Nanobody variants against a clostridial DUF2325 protein

The target is a DUF2325 domain-containing protein from Clostridia, or possibly one domain of it: MSIVIVGGHDRMSKDYIKVCKKYNCKAKVFTQMETGLRDKIGSPDAVILLTDVVSHKLVRTAKKEADKKNITIIRNHNSTVSSLETVLKNIVNN

The starting binder is a nanobody, numbered sequentially along its chain: EVQLVESGGGLVQPGGSLTLSCAASGFKGILNNMAWYRQAPGKKRELVAGINIGGDARYMDSVKGRFTISRDNAKNSVYLQMNSLRAEDTAVYYCATTYSRGQDWIFVWGQGTLVTVSS

A model of the two together, with the target as the first chain:
Amino acid sequence: MSIVIVGGHDRMSKDYIKVCKKYNCKAKVFTQMETGLRDKIGSPDAVILLTDVVSHKLVRTAKKEADKKNITIIRNHNSTVSSLETVLKNIVNN
Amino acid sequence: EVQLVESGGGLVQPGGSLTLSCAASGFKGILNNMAWYRQAPGKKRELVAGINIGGDARYMDSVKGRFTISRDNAKNSVYLQMNSLRAEDTAVYYCATTYSRGQDWIFVWGQGTLVTVSS
């Protein structure tokens, strides 16, 4: 399963990727606006928005791209690794 | 709490057809994007089709032209019409959606319905 994480704490980006890998998910993490963000999001299986420390522009751009591509969007205001792990357990339930 | 219940799975011969249904309960209003996923034995669960609130649909390449996703917003239901079924379509099919709870969007799975395509 491929996942794009948008938002959250920049210093925790590696930790987000590590917990995703624990659940066999390949992750890309975007904590700040970037050139070519829409292309870099690609077509993951899901987009997870971590919204308590993220710019409105970053969230809006990612949401608009995911909506256009009919990609599942999950919004979680809590940006802790523990909270992300709970979301991952839910979406990889098997 | 939102619950999704799939129905319509069964045993069908190659070339046959089935219609899957998924009904949501425990939510007031209209659900966001709704989707069908499938999981074959020993494989990862994969997106089959999705449909947004406006009725725009997307499909995985291997099902285009054979499967049709639709939704009934008044019933909070999503459907998957499966035609020209092949053995490779054998899987458990799962309905999925997201719904709003406060400031969060929560993902929910259905329990799944088995589709077996066999002679």

All complexes here are computer models, and the outcomes drawn from them are predictions rather than measurements.

Step 1 makes two swaps in the binder's CDR3, Q103M and F107V, and computed binding goes down sharply from the starting design, our initial reference. In that design, Q103 lies against target H77 and hydrogen-bonds through its backbone to target R75, while F107 rests on target T72, I74 and I91. The variant cannot be placed reliably on the target. Valine may be too small to replace the ring, but the effects of the two swaps cannot be separated.

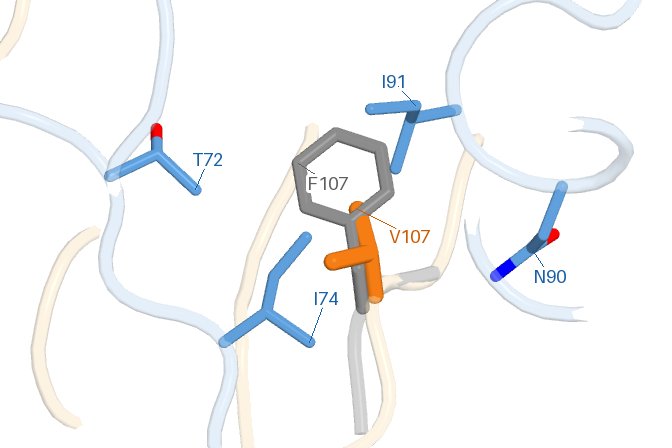
F107V overlaid on the reference pose near target T72, I74, N90 and I91, with the old side chain gray, the new one orange and the target residues blue. Throughout, dashed lines are the polar contacts of just the one model drawn; the text counts only contacts that most of the models share.

Step 2, T98S in CDR3, is predicted to impair binding severely. T98 only grazes target T72 and I73, yet with serine the complex has no dependable arrangement. Such light contact does not explain the loss; perhaps threonine's branched side chain helps shape the loop.

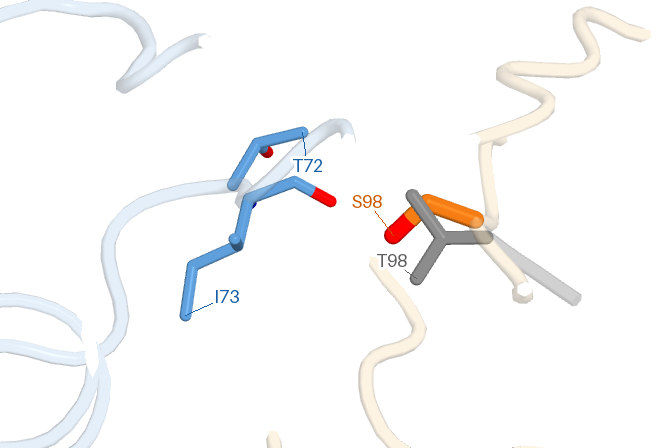
T98S overlaid on the reference pose, beside target T72 and I73.

Step 3, R58K in CDR2, is expected to reduce affinity. R58 lies against target N70, whereas the lysine variant's placement is uncertain. Both residues are positive, so arginine's reach or its flat guanidinium group probably matters beyond charge alone.

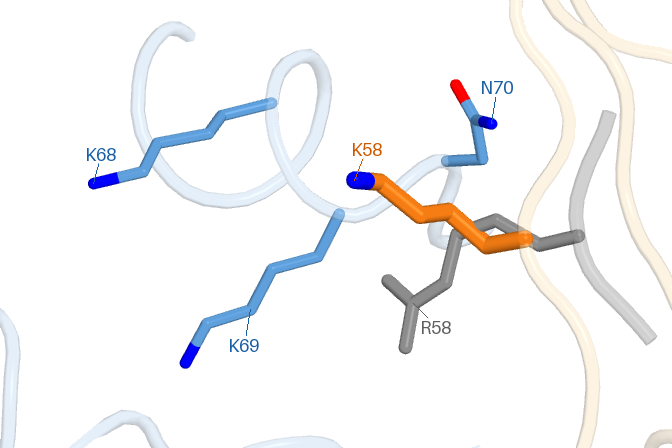
R58K with target K68, K69 and N70.

Step 4 makes N33D in CDR1, and computed binding falls steeply. N33 sits at the edge of contact with target D67, N70 and I71, and the variant finds no convincing fit. Aspartate is nearly the same shape as asparagine, which points to its negative charge, plausibly repelled by target D67.

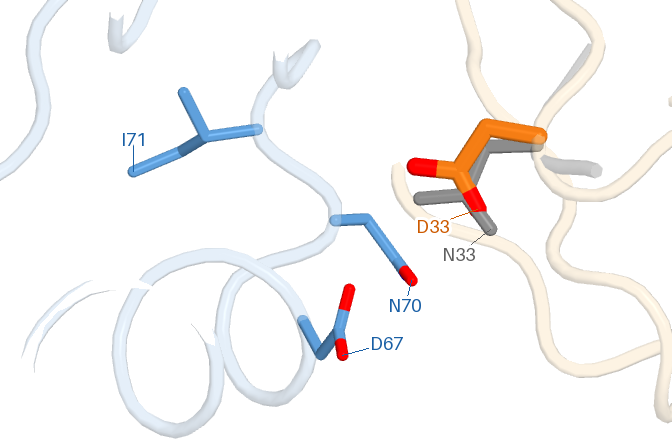
N33D overlaid on the reference pose, near target D67, N70 and I71.

Step 5 combines R58K with Q103G and is predicted to be very harmful. The original side chains meet target N70 and H77 respectively, and the new complex is too uncertain to read. Since R58K alone costs less, Q103G appears to add damage, perhaps because glycine removes the side chain and loosens CDR3.

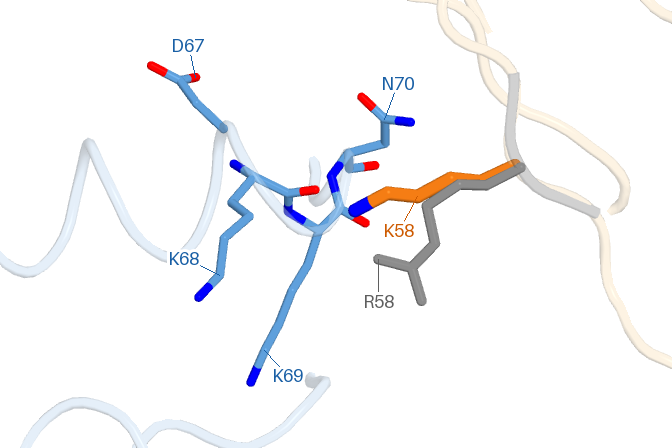
R58K from the paired swap, overlaid on the reference pose near target D67, K68, K69 and N70.

Step 6, N33Q, is predicted to improve binding. Where asparagine hardly reaches the target, glutamine hydrogen-bonds to target D67 and leans on target I71. Binder N52 gains contacts with target D67 and N70, and binder R45 with target N94, although binder Y37 loses its hydrogen bond to target T72. An extra methylene seems to bring the amide within reach without aspartate's charge. This variant becomes the reference.

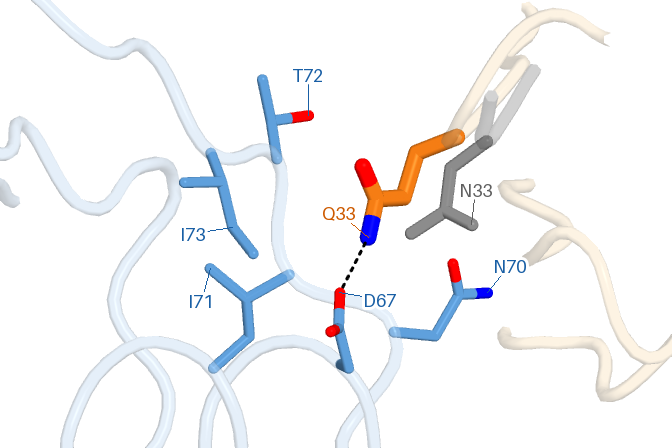
N33Q with target D67, N70, I71, T72 and I73.

Step 7, I51D in CDR2, is expected to reduce affinity greatly. I51 only brushes target N70, and aspartate makes no lasting contact. Binder Q33 trades target D67 and I71 for the backbone of target I73, binder Y37 regains target T72, and binder N52 loses its bond to the target D67 backbone. Position 51 usually faces into a nanobody's fold, where a charge could disturb CDR2.

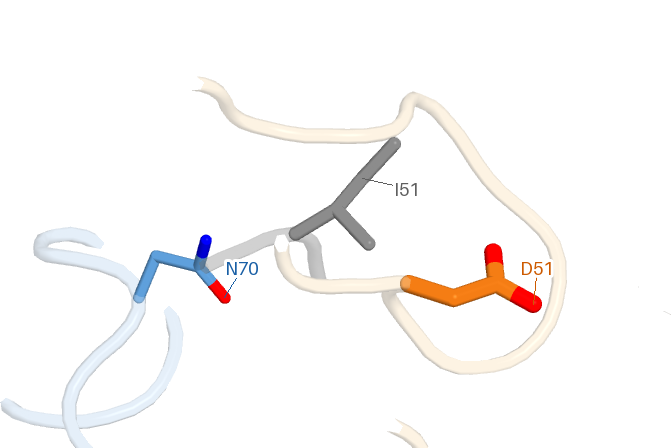
I51D beside target N70.

With D56S in step 8, computed binding goes down. Either residue at this CDR2 position hydrogen-bonds to target N70 through its backbone, and the only contact lost is between binder R45 and target N94. The local contacts do not explain the preference for aspartate.

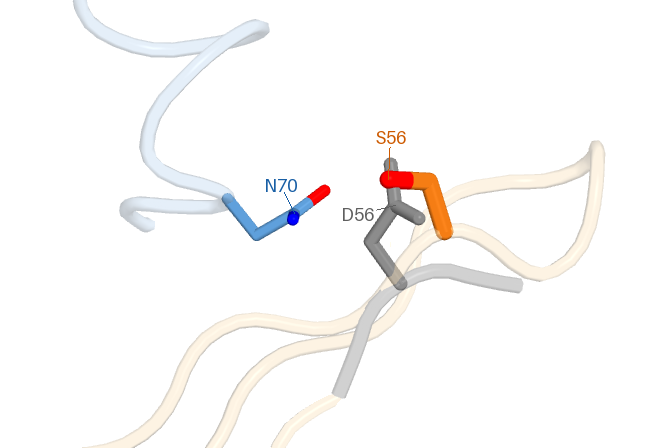
D56S beside target N70.

Step 9, F107A, is predicted to be highly damaging. In the reference, the ring covers target T72 and I74, and the residue's backbone bonds to target N90. With alanine, no trustworthy complex forms in the model. This single swap isolates position 107, as step 1 does not, and suggests that this patch needs a large hydrophobic side chain.

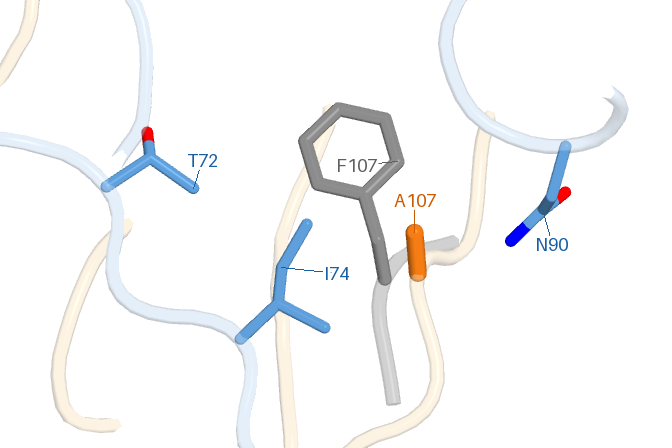
F107A overlaid on the reference pose, with target T72, I74 and N90.

Step 10 places D104Y in CDR3, and computed binding drops a long way. D104 fits against target R75 and H77, hydrogen-bonding to both the backbone and the side chain of that histidine. The tyrosine variant has no settled position. A bulky phenol probably cannot reproduce the close polar fit of a short carboxylate.

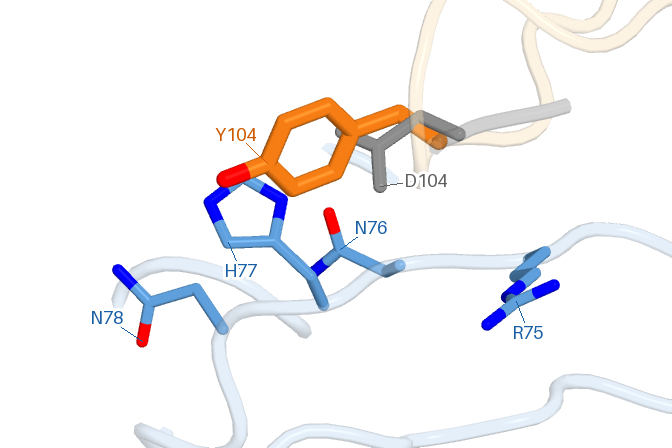
D104Y overlaid on the reference pose, with target R75, N76, H77 and N78.

Step 11, R58H, is predicted to impair binding. Histidine keeps the contact with target N70 and adds target K69, while binder Y37 picks up target M1 and D45. However, binder Q33, R45 and N52 lose contacts with target I71, N94 and D67 respectively. The new contacts apparently do not repay those losses, and neither histidine nor lysine matches arginine.

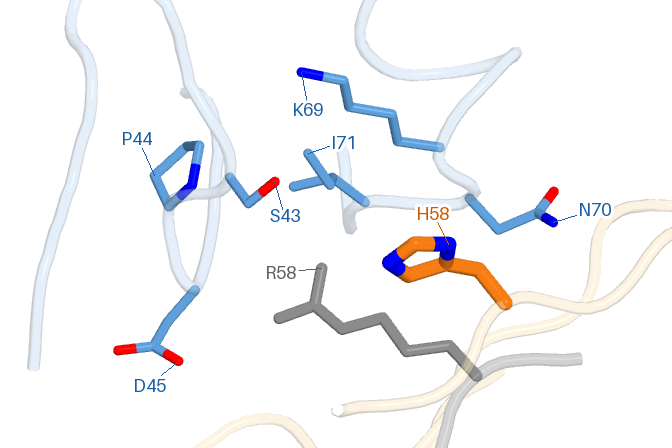
R58H with target S43, P44, D45, K69, N70 and I71.

Step 12, T98E, is expected to weaken affinity markedly. T98 skims target T72, I73 and I74, and the glutamate variant cannot be positioned with confidence. A long, charged side chain may suit this largely nonpolar stretch poorly. Since the smaller serine also fares badly, threonine's particular shape seems to matter.

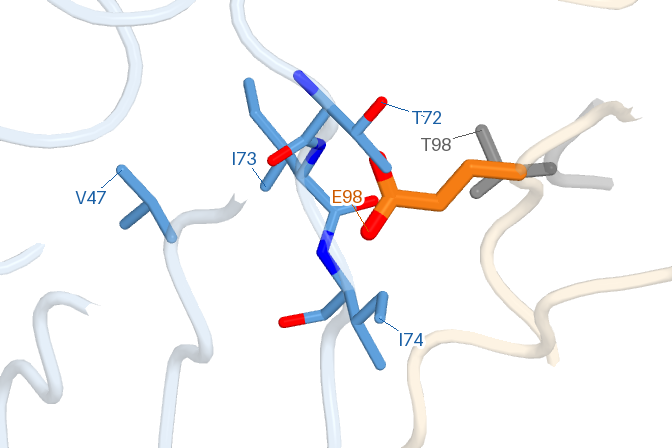
T98E overlaid on the reference pose, near target V47, T72, I73 and I74.

Step 13 introduces N52P in CDR2 and is predicted to be harmful. N52 bonds to the backbone of target D67, and both touches target N70 and bonds to it through its own backbone. Proline, with neither a side-chain amide nor a backbone NH, keeps none of this. Binder Q33 also lets go of target D67 and I71, so the disturbance seems to spread.

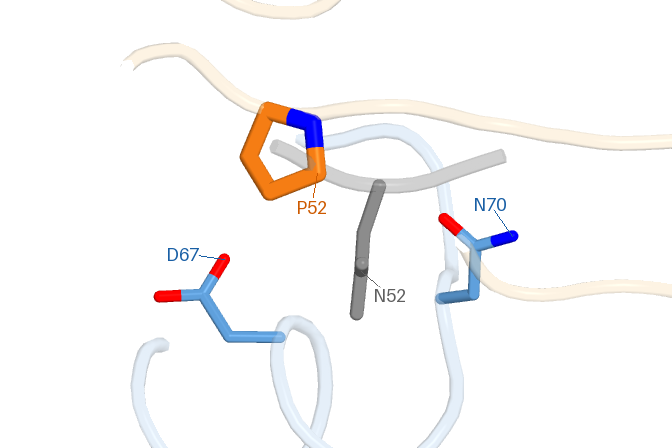
N52P with target D67 and N70.

Step 14 makes I51T, and computed binding goes up. Like isoleucine, threonine scarcely meets target N70. Binder Q33 leaves target D67 and I71 for a bond to the target I73 backbone, binder Y37 regains target T72, and binder R45 loses target N94. Much the same shifts accompany I51D, so they do not explain the gain. Threonine may be tolerated because it is uncharged and branched like isoleucine. The reference now carries N33Q and I51T.

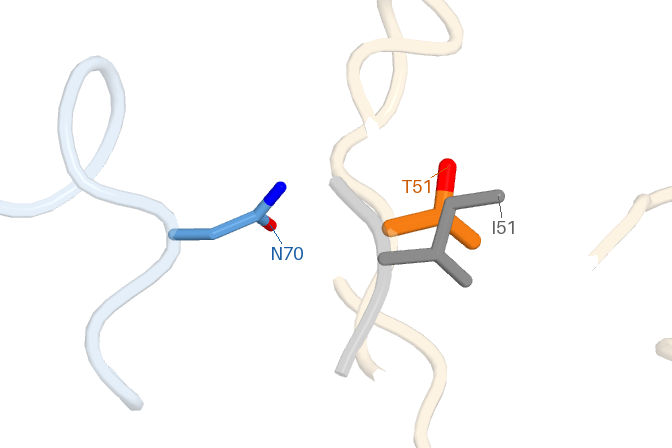
I51T beside target N70.

Step 15, A57T in CDR2, is predicted to be harmless, with computed binding about level. Both residues make only glancing contact with target N70, and nothing else changes at the interface. The swap is not carried forward.

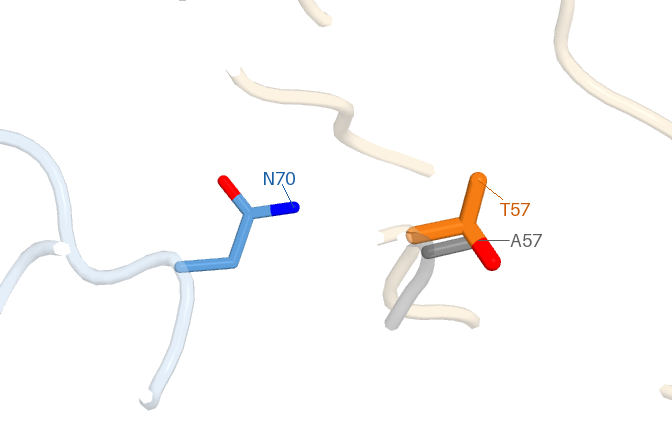
A57T beside target N70.

Step 16 pairs G50P with T51I in CDR2 and is expected to enhance affinity. G50 hardly meets target N70, whereas proline presses against it and forms a backbone hydrogen bond to it. Position 51 stays marginal. Binder Q33 gives up contacts with target I71 and I73 and now bonds to target N70 and T72. Because T51I restores isoleucine, this variant differs from the lower-ranked step 6 design only by G50P, which supports crediting the proline. Its rigid ring may both add contact surface and steady the backbone. The new reference carries N33Q and G50P.

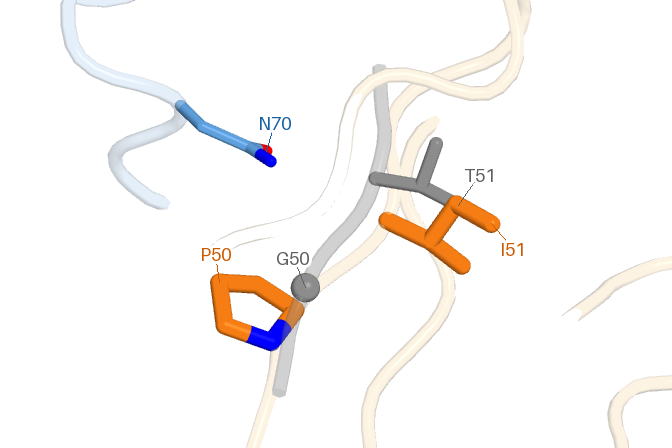
G50P and T51I beside target N70.

Step 17 makes A57T on this reference and is predicted to improve binding. Position 57 still only grazes target N70, so the contacts offer no reason. The contrast with step 15 suggests that the effect depends on the residues at binder positions 50 and 51. A57T joins the reference.

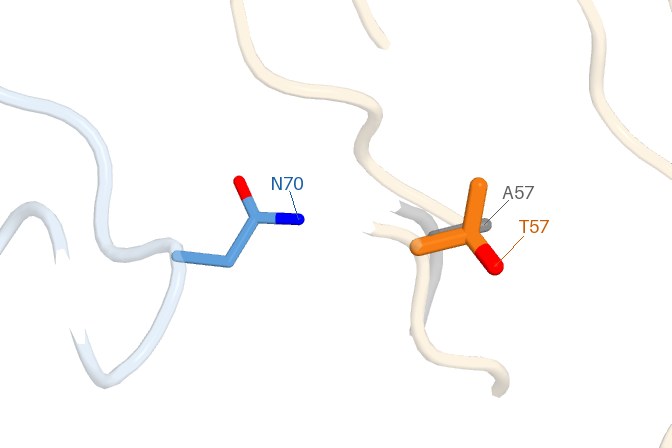
A57T with target N70.

Step 18 combines Q103G and W105R in CDR3, and computed binding goes down drastically. W105 spreads across target K63, I73, I74 and R75 and pairs backbone to backbone with that arginine, while Q103 meets target R75 and H77. The variant has no credible placement. Replacing a broad aromatic ring with a positive charge near target K63 and R75 is plausibly costly, but Q103G is already suspect from step 5, so neither swap can take all the blame.

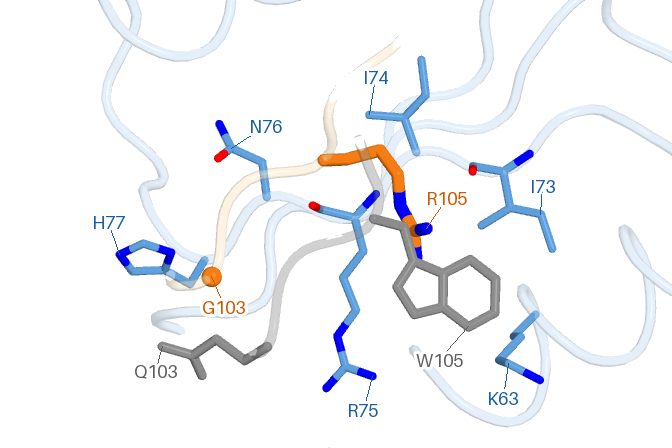
W105R and Q103G overlaid on the reference pose, with target K63 and I73 through H77.

Step 19, D104F, is predicted to impair binding heavily. D104 nestles against target R75, N76 and H77 and hydrogen-bonds to the histidine, while the phenylalanine variant yields no reliable complex. As with tyrosine, the likely causes are added bulk and loss of the carboxylate.

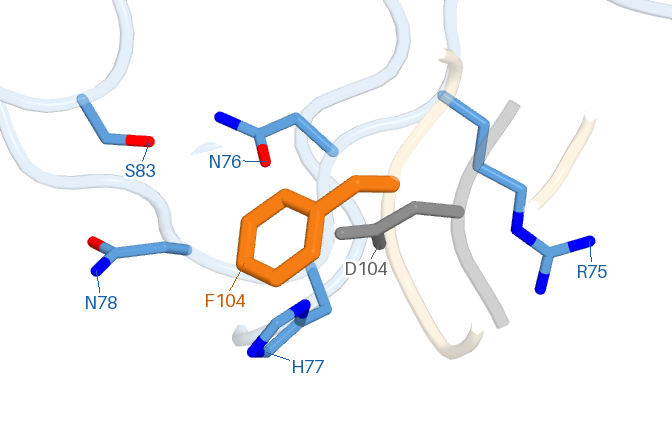
D104F overlaid on the reference pose, near target R75, N76, H77, N78 and S83.

The best design of the series is the one from step 17, carrying N33Q, G50P and A57T. Its predicted binding is far better than that of the start, and its interface is modelled with confidence.

Its sequence is: EVQLVESGGGLVQPGGSLTLSCAASGFKGILNQMAWYRQAPGKKRELVAPINIGGDTRYMDSVKGRFTISRDNAKNSVYLQMNSLRAEDTAVYYCATTYSRGQDWIFVWGQGTLVTVSS

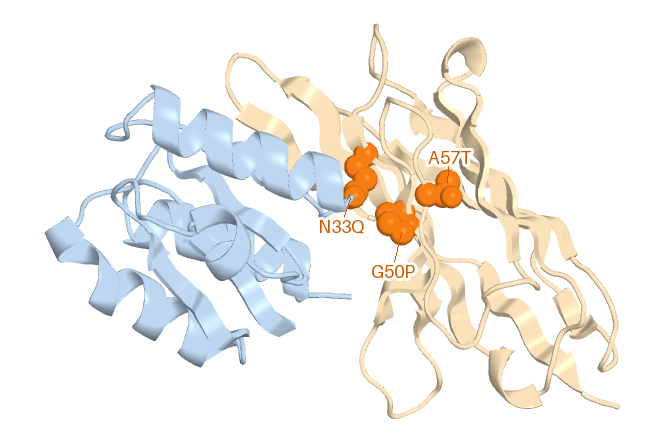
The whole final complex, with the target pale blue, the binder pale orange and the side chains changed by N33Q, G50P and A57T as orange spheres.

The predictions favor a binder that holds two neighboring parts of this target. The first is the target strand from I73 to N76 and its surroundings, engaged by CDR3. Here the models prefer large aromatic side chains at binder W105 and F107, a short hydrogen-bonding carboxylate at binder D104 facing target H77, and threonine at binder position 98. Binder Q103 is probably worth keeping, although it is never swapped alone. The binder's framework residues W109 and R45 add contacts near the target's C-terminus, but their importance is untested.

The second part is the loop around target N70, engaged by CDR1 and CDR2. On the binder, the predictions favor a long neutral amide at 33, proline at 50, asparagine at 52, aspartate at 56 and arginine at 58, all of which contact target N70 in the final model. Behind them, they favor an uncharged, branched residue at binder position 51 and, alongside P50 and I51, threonine at 57.

The binder changes they disfavor are negative charge at 33, 51 or 98, aromatic bulk at 104, a small side chain at 107 and proline at 52. Even conservative swaps such as T98S and R58K lower computed binding, so neither chemical similarity nor light contact with the target makes a swap safe.